# Side-chain swaps in a minibinder against the ATP synthase epsilon chain

The target was the ATP synthase epsilon chain from Pseudomonadota.

Target sequence: MAEQLQIEIVSPEHLVLSEQVESVTVPGTNGYFTVMADHAPLMSTLRAGFVTVNRGGNNAEVYFVRGGFADVSTEGLTILAEEASSLEQFSRSELEDQIKQAREELDRAESHEDRSYAQQVLDGLVNLGQEAGDLHGAHLI

Starting binder sequence: SLSEEELIEEFKREMKELFKEFKEAPPEEREEIFSKMVVKFLEFYKRAKDEDVKRFFHREFREIVKEIMEEIPDLREKFEGDSR

All structures and effects on binding were computational predictions, not measurements.

## 1. Arg62Lys

The starting design served as the first reference. Its Arg62, on helix 3, formed a salt bridge with target Glu82 and a hydrogen bond to the backbone of target Gly67. Arg62Lys was expected to weaken binding greatly, and the mutant could not be placed reliably on the target. Lysine kept the charge, so arginine's reach and branched tip probably mattered in this setting.

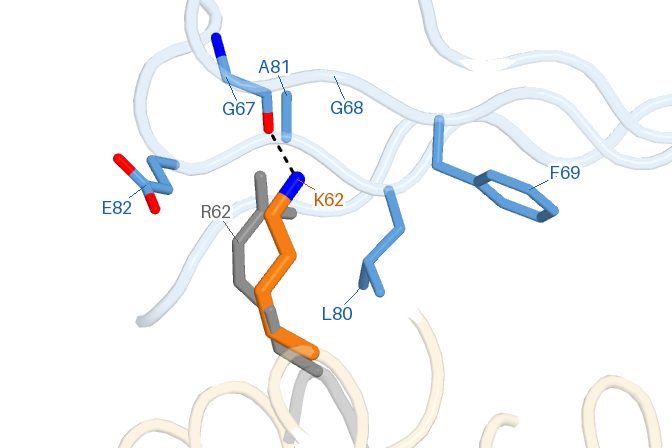
Arg62Lys, with the old side chain gray, the new one orange, and target residues, including Gly67 and Glu82, blue. These views use one predicted model apiece and draw its polar contacts as dashes; the text counts only contacts that most of the models share.

## 2. Tyr45Leu

Binder Tyr45, on helix 2, lay against target Val10, His14 and Leu15 and hydrogen-bonded to the target backbone at Ser11 and His14. With Tyr45Leu, predicted binding fell sharply. No dependable pose emerged, but leucine presumably could replace neither the ring's broad surface nor its hydroxyl.

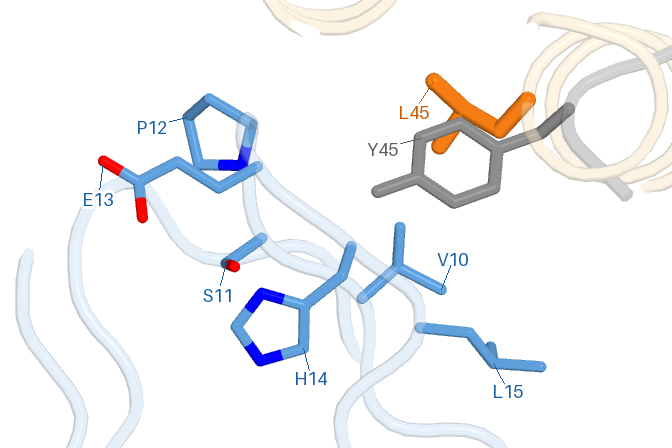
Tyr45Leu beside target residues Val10 to Leu15.

## 3. His58Ile

On helix 3, binder His58 touched target Val10, Ser11, Pro12 and Leu80, with hydrogen bonds to the target backbone at Val10 and Ala81. In the His58Ile mutant, modelled recognition was far poorer than in the reference, and the binding mode was uncertain. A branched side chain with no hydrogen-bond donor may have been ill suited to a site that held a flat, polar ring.

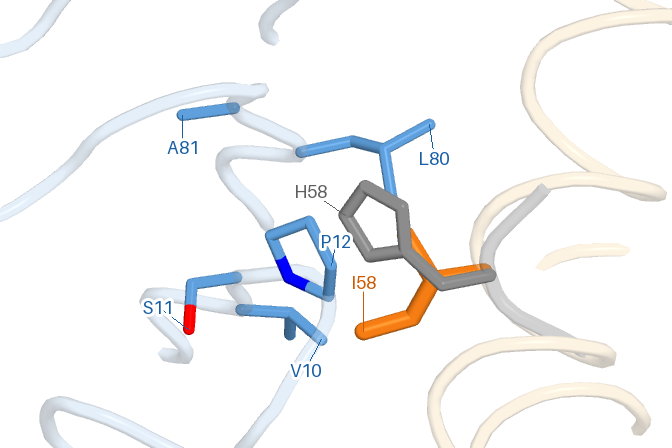
His58Ile laid onto the earlier pose, near target Val10, Pro12 and Ala81.

## 4. Phe61Tyr

Binder Phe61, also on helix 3, rested on target Leu80. The computed outcome of Phe61Tyr was a large loss of engagement, with no trustworthy pose. The added hydroxyl may have been crowded or left without a partner in nonpolar surroundings.

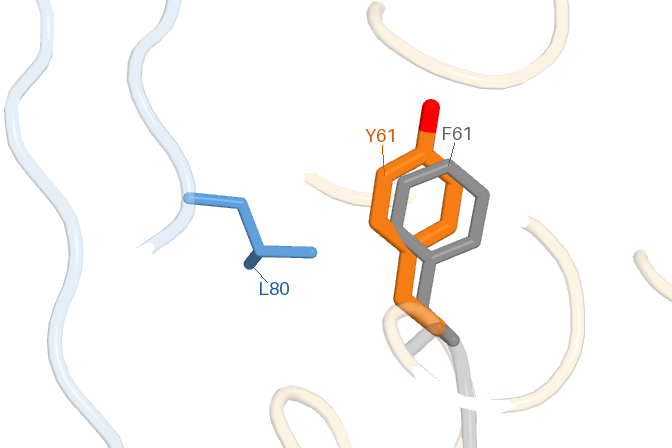
Phe61Tyr laid onto the earlier pose, beside target Leu80.

## 5. Ser35Val

Ser35, on binder helix 2, only grazed target Asp71 and Ser73. The Ser35Val mutant's predicted grip was much looser than before, and its placement was unresolved. Such faint contacts explained little, although valine may have been too bulky or too nonpolar for these neighbours.

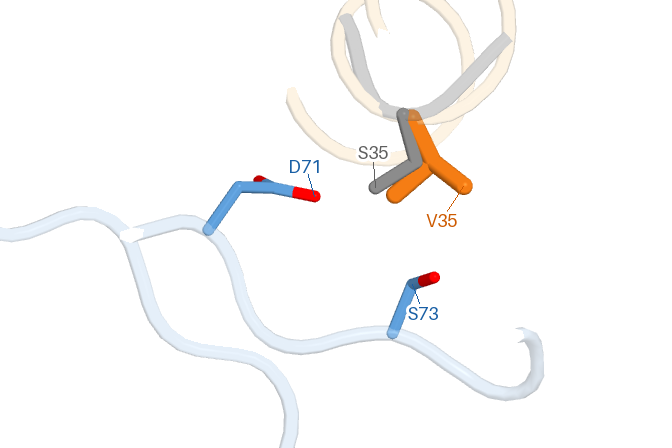
Ser35Val laid onto the earlier pose, near target Asp71 and Ser73.

## 6. Tyr45Glu

Tyr45Glu put an acid in place of the binder ring that covered target Val10, His14 and Leu15. The swap was expected to weaken binding severely and yielded no reliable complex. Like leucine, glutamate lacked both an aromatic face and a donor hydroxyl, suggesting that the site needed one or both.

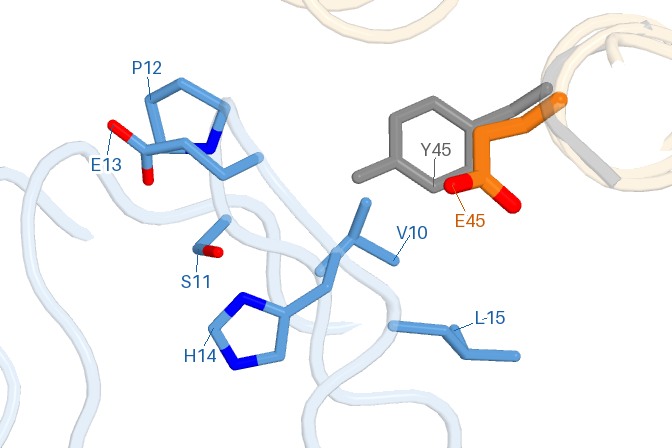
Tyr45Glu laid onto the earlier pose, along target Val10 to Leu15.

## 7. Phe79Tyr

Binder Phe79, on helix 4, leaned on target Met43. With Phe79Tyr, predicted binding went up, and this mutant became the reference. The tyrosine merely brushed target Pro41, so its contacts did not account for the gain.

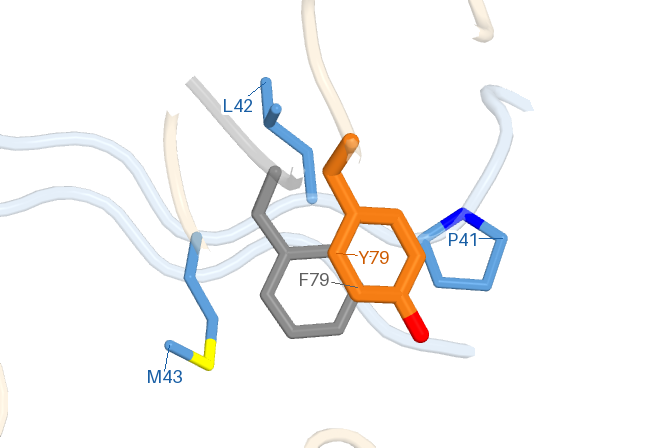
Phe79Tyr with target Pro41, Leu42 and Met43.

## 8. His58Trp

His58Trp enlarged the binder ring that linked the backbones of target Val10 and Ala81. Modelled recognition improved over the reference, and the swap was carried forward with Phe79Tyr.

Tryptophan kept the hydrogen bond to target Val10, gave up that to Ala81, and extended the packing to Ala81 and Glu82. Binder Arg59 gained a salt bridge with target Glu82, while binder Arg62 lost its bond to target Gly67. Unlike isoleucine, the indole offered a broad, flat surface together with a donor, which probably suited this partly exposed backbone.

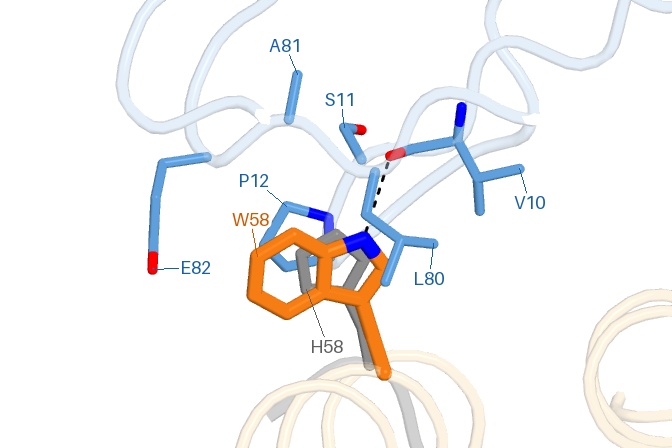
His58Trp among target Val10 to Pro12 and Leu80 to Glu82.

## 9. Arg62Leu

Binder Arg62 now only skimmed target Gly67, Gly68, Phe69 and Leu80. The computed outcome of Arg62Leu was essentially no change in engagement, and arginine was retained. The leucine and binder Phe61 both met target Phe69, while binder Met69 lost that contact. The contrast with Arg62Lys may have reflected the new background, in which binder Arg59 had taken over the pairing with target Glu82.

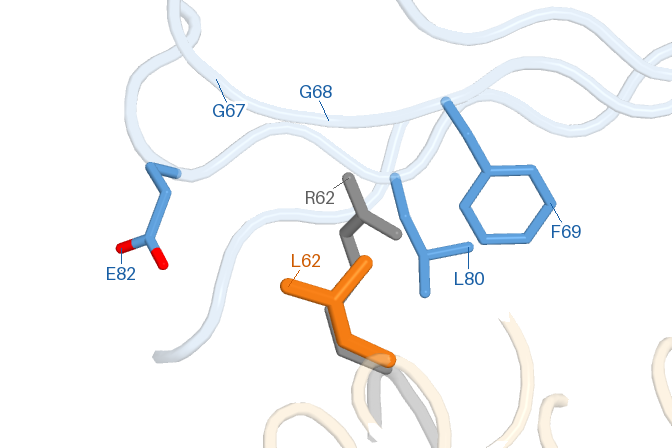
Arg62Leu near target Gly67, Phe69 and Glu82.

## 10. Glu80Leu

Binder Glu80, on helix 4, made only marginal contact with target Thr29. The Glu80Leu mutant's predicted grip was looser than that of the reference. The leucine settled against target Ser44, a contact that did not explain the loss.

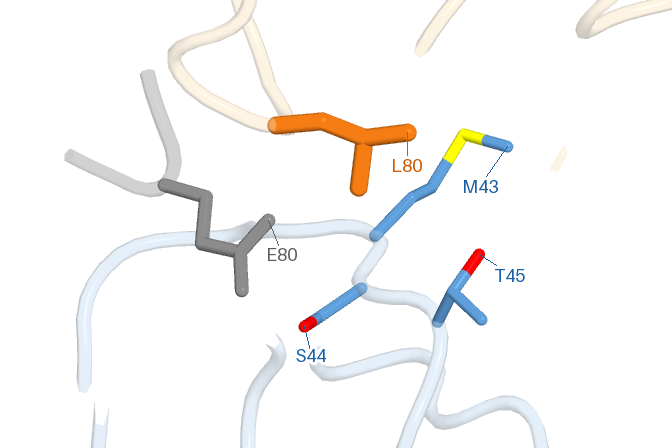
Glu80Leu near target Met43, Ser44 and Thr45, with the old binder laid onto the new pose.

## 11. Trp58Tyr

Binder Trp58 spanned the target segments Val10 to Pro12 and Leu80 to Glu82. Trp58Tyr was expected to leave binding about as it was, so tryptophan stayed.

Tyrosine preserved most of the packing but hydrogen-bonded to target Ala81 and Glu82 instead of Val10. Binder Arg62 regained its bond to target Gly67, and binder Glu51 came close to the like-charged target Glu13. Either large ring with a donor apparently served this site.

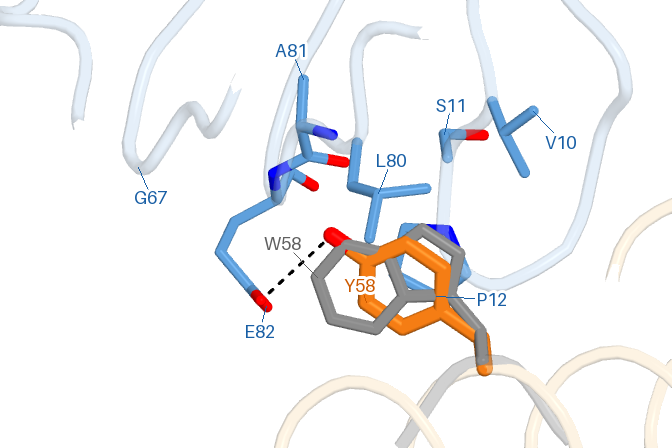
Trp58Tyr with target Val10, Pro12, Ala81 and Glu82.

## 12. Val38Arg

Val38, on binder helix 2, sat against target Asp71 and Thr78. With Val38Arg, predicted binding dropped steeply.

The arginine formed salt bridges with target Asp71 and Glu75 and a hydrogen bond to Ser73, and binder Ser35 bonded to target Glu75. However, binder Phe34 lost target Phe69, and binder Leu42 lost target Glu8 and Thr78. The long side chain probably disrupted packing worth more than the new polar contacts.

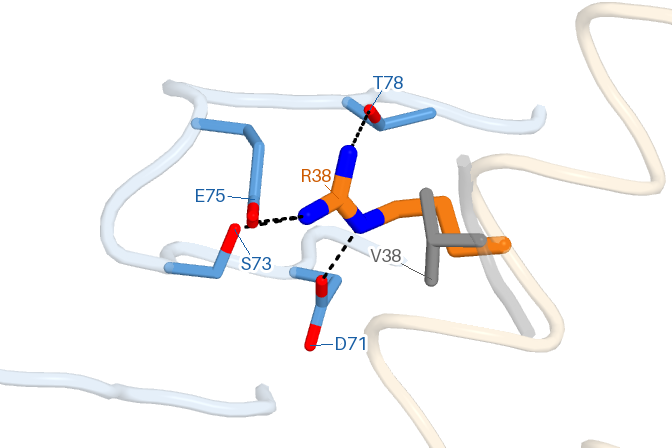
Val38Arg among target Asp71, Ser73, Glu75 and Thr78.

## 13. Phe34Leu

Binder Phe34, on helix 2, contacted target Met43, Phe69 and Asp71. In the Phe34Leu mutant, modelled recognition was poorer than in the reference. Leucine reached only Met43, suggesting that hydrophobicity was insufficient without the ring's span.

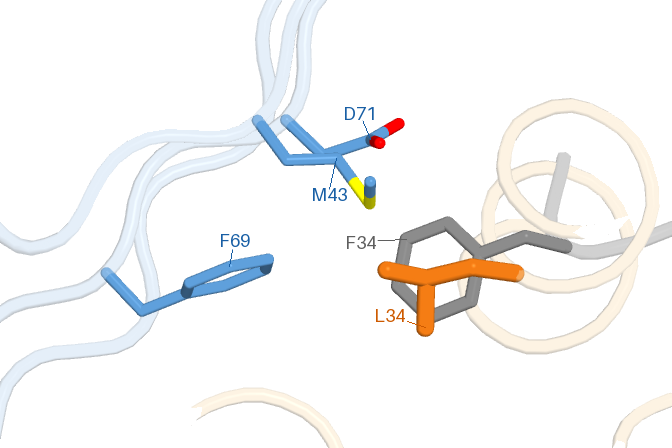
Phe34Leu with target Met43, Phe69 and Asp71.

## 14. Glu51Lys

Glu51, on binder helix 3, lay just within reach of target Glu13. The computed outcome of Glu51Lys was improved engagement, and the swap joined His58Trp/Phe79Tyr in the reference. Lysine made only glancing contact with target Pro12 and Glu13, so the benefit plausibly came from replacing repulsion with longer-range attraction.

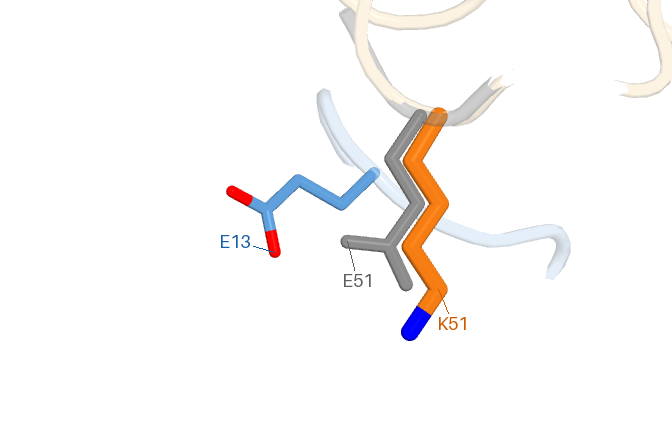
Glu51Lys beside target Glu13.

## 15. Lys46Arg

Binder Lys46, on helix 2, formed a salt bridge with target Glu8 and lay against Leu15. The Lys46Arg mutant's predicted grip was neither appreciably tighter nor looser, and lysine was kept. In a shifted pose, arginine maintained the bridge and exchanged the Leu15 contact for a hydrogen bond to target Ser18, apparently an even trade.

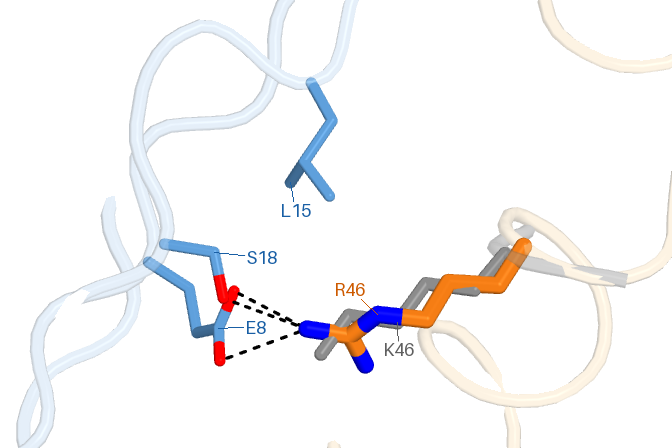
Lys46Arg with target Glu8, Leu15 and Ser18.

## 16. Leu42Ala

Binder Leu42, on helix 2, nestled against target Glu8 and Thr78. Leu42Ala was expected to weaken binding greatly. Alanine scarcely reached Glu8 and probably left a gap over the target's strands.

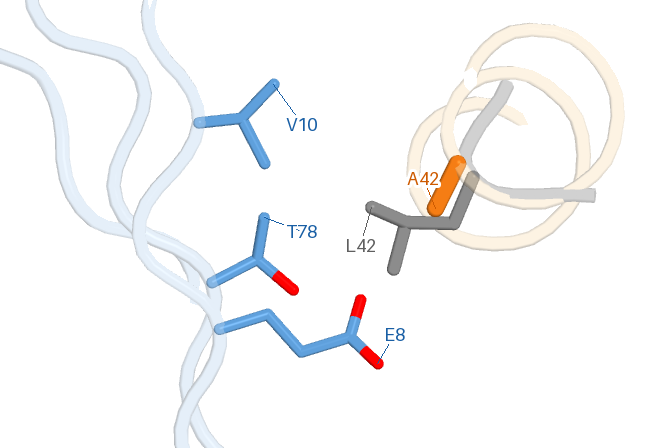
Leu42Ala near target Glu8, Val10 and Thr78.

## 17. Val65Ser

Val65, on binder helix 3, touched target Phe69. With Val65Ser, predicted binding stayed roughly level, and the swap was not adopted. Serine still met Phe69, while binder Ser35 gained a hydrogen bond to target Asp71 and binder Arg62 gained contact with target Gly68. These adjustments may have offset the smaller nonpolar surface.

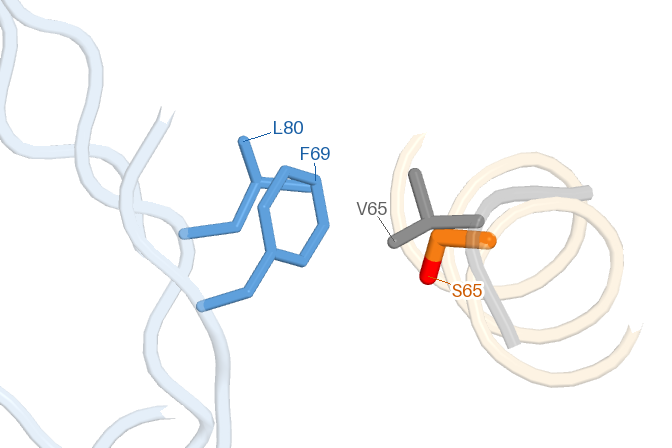
Val65Ser beside target Phe69 and Leu80.

## 18. Glu31Met

Binder Glu31, on helix 2, rested against target Pro41. In the Glu31Met mutant, modelled recognition about equalled that of the reference, which was left unchanged. Methionine extended the contact to target Leu42 and Met43, but extra packing here seemed to add little.

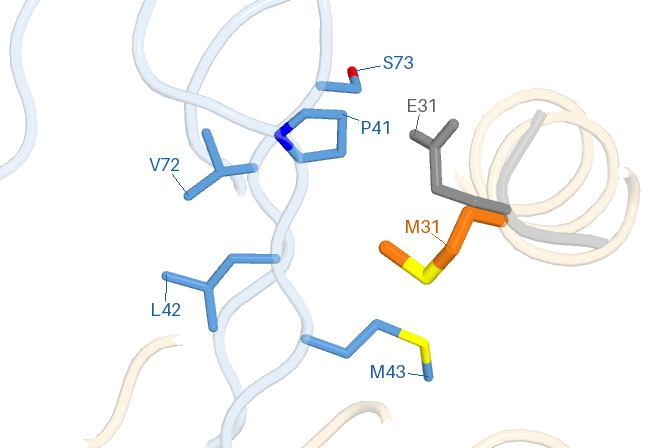
Glu31Met near target Pro41, Leu42 and Met43.

## The resulting design and the target's preferences

The best design was Glu51Lys/His58Trp/Phe79Tyr, with a confidently modelled interface and predicted binding far better than at the start.

Final binder sequence: SLSEEELIEEFKREMKELFKEFKEAPPEEREEIFSKMVVKFLEFYKRAKDKDVKRFFWREFREIVKEIMEEIPDLREKYEGDSR

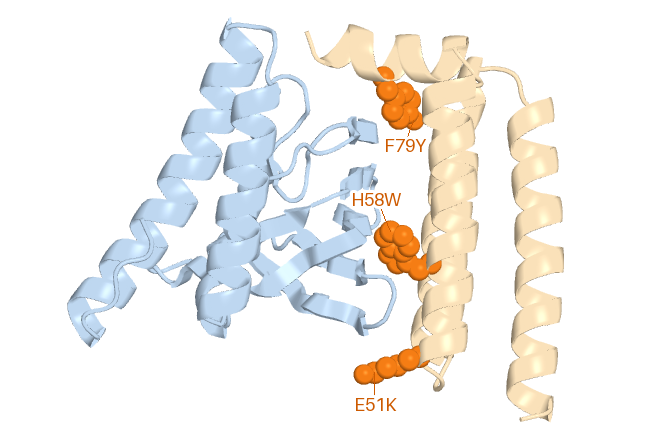
The final complex, with the target pale blue, the binder pale orange, and the Glu51Lys/His58Trp/Phe79Tyr side chains as orange spheres.

The predictions favored close packing of binder helices 2 and 3 against the target's strands and adjoining loops. On the binder, this rested on aromatic Phe34 and Phe61, compact Val38 and the bulk of Leu42. Positions 45 and 58 favored rings able to hydrogen-bond to the target backbone: tyrosine at 45, and tryptophan or tyrosine at 58. Tyrosine was also preferred at 79, where it lay against target Leu42 and Met43 in the final model.

Positive charge appeared to suit the target's acidic residues. Binder Lys46, or an arginine there, paired with target Glu8; binder Arg55 paired with target Glu13, with Lys51 nearby; and binder Arg59 paired with target Glu82. Binder positions 31 and 65 tolerated the swaps tried, and 62 accepted leucine in a design carrying Trp58.

The predictions argued against removing the binder's rings at 34, 45 or 58, shrinking Leu42, adding a hydroxyl to Phe61, placing valine at 35 or leucine at 80, and shortening Arg62 while it held target Glu82. They also disfavored a long, charged side chain at 38, where new salt bridges came at the expense of neighbouring packing.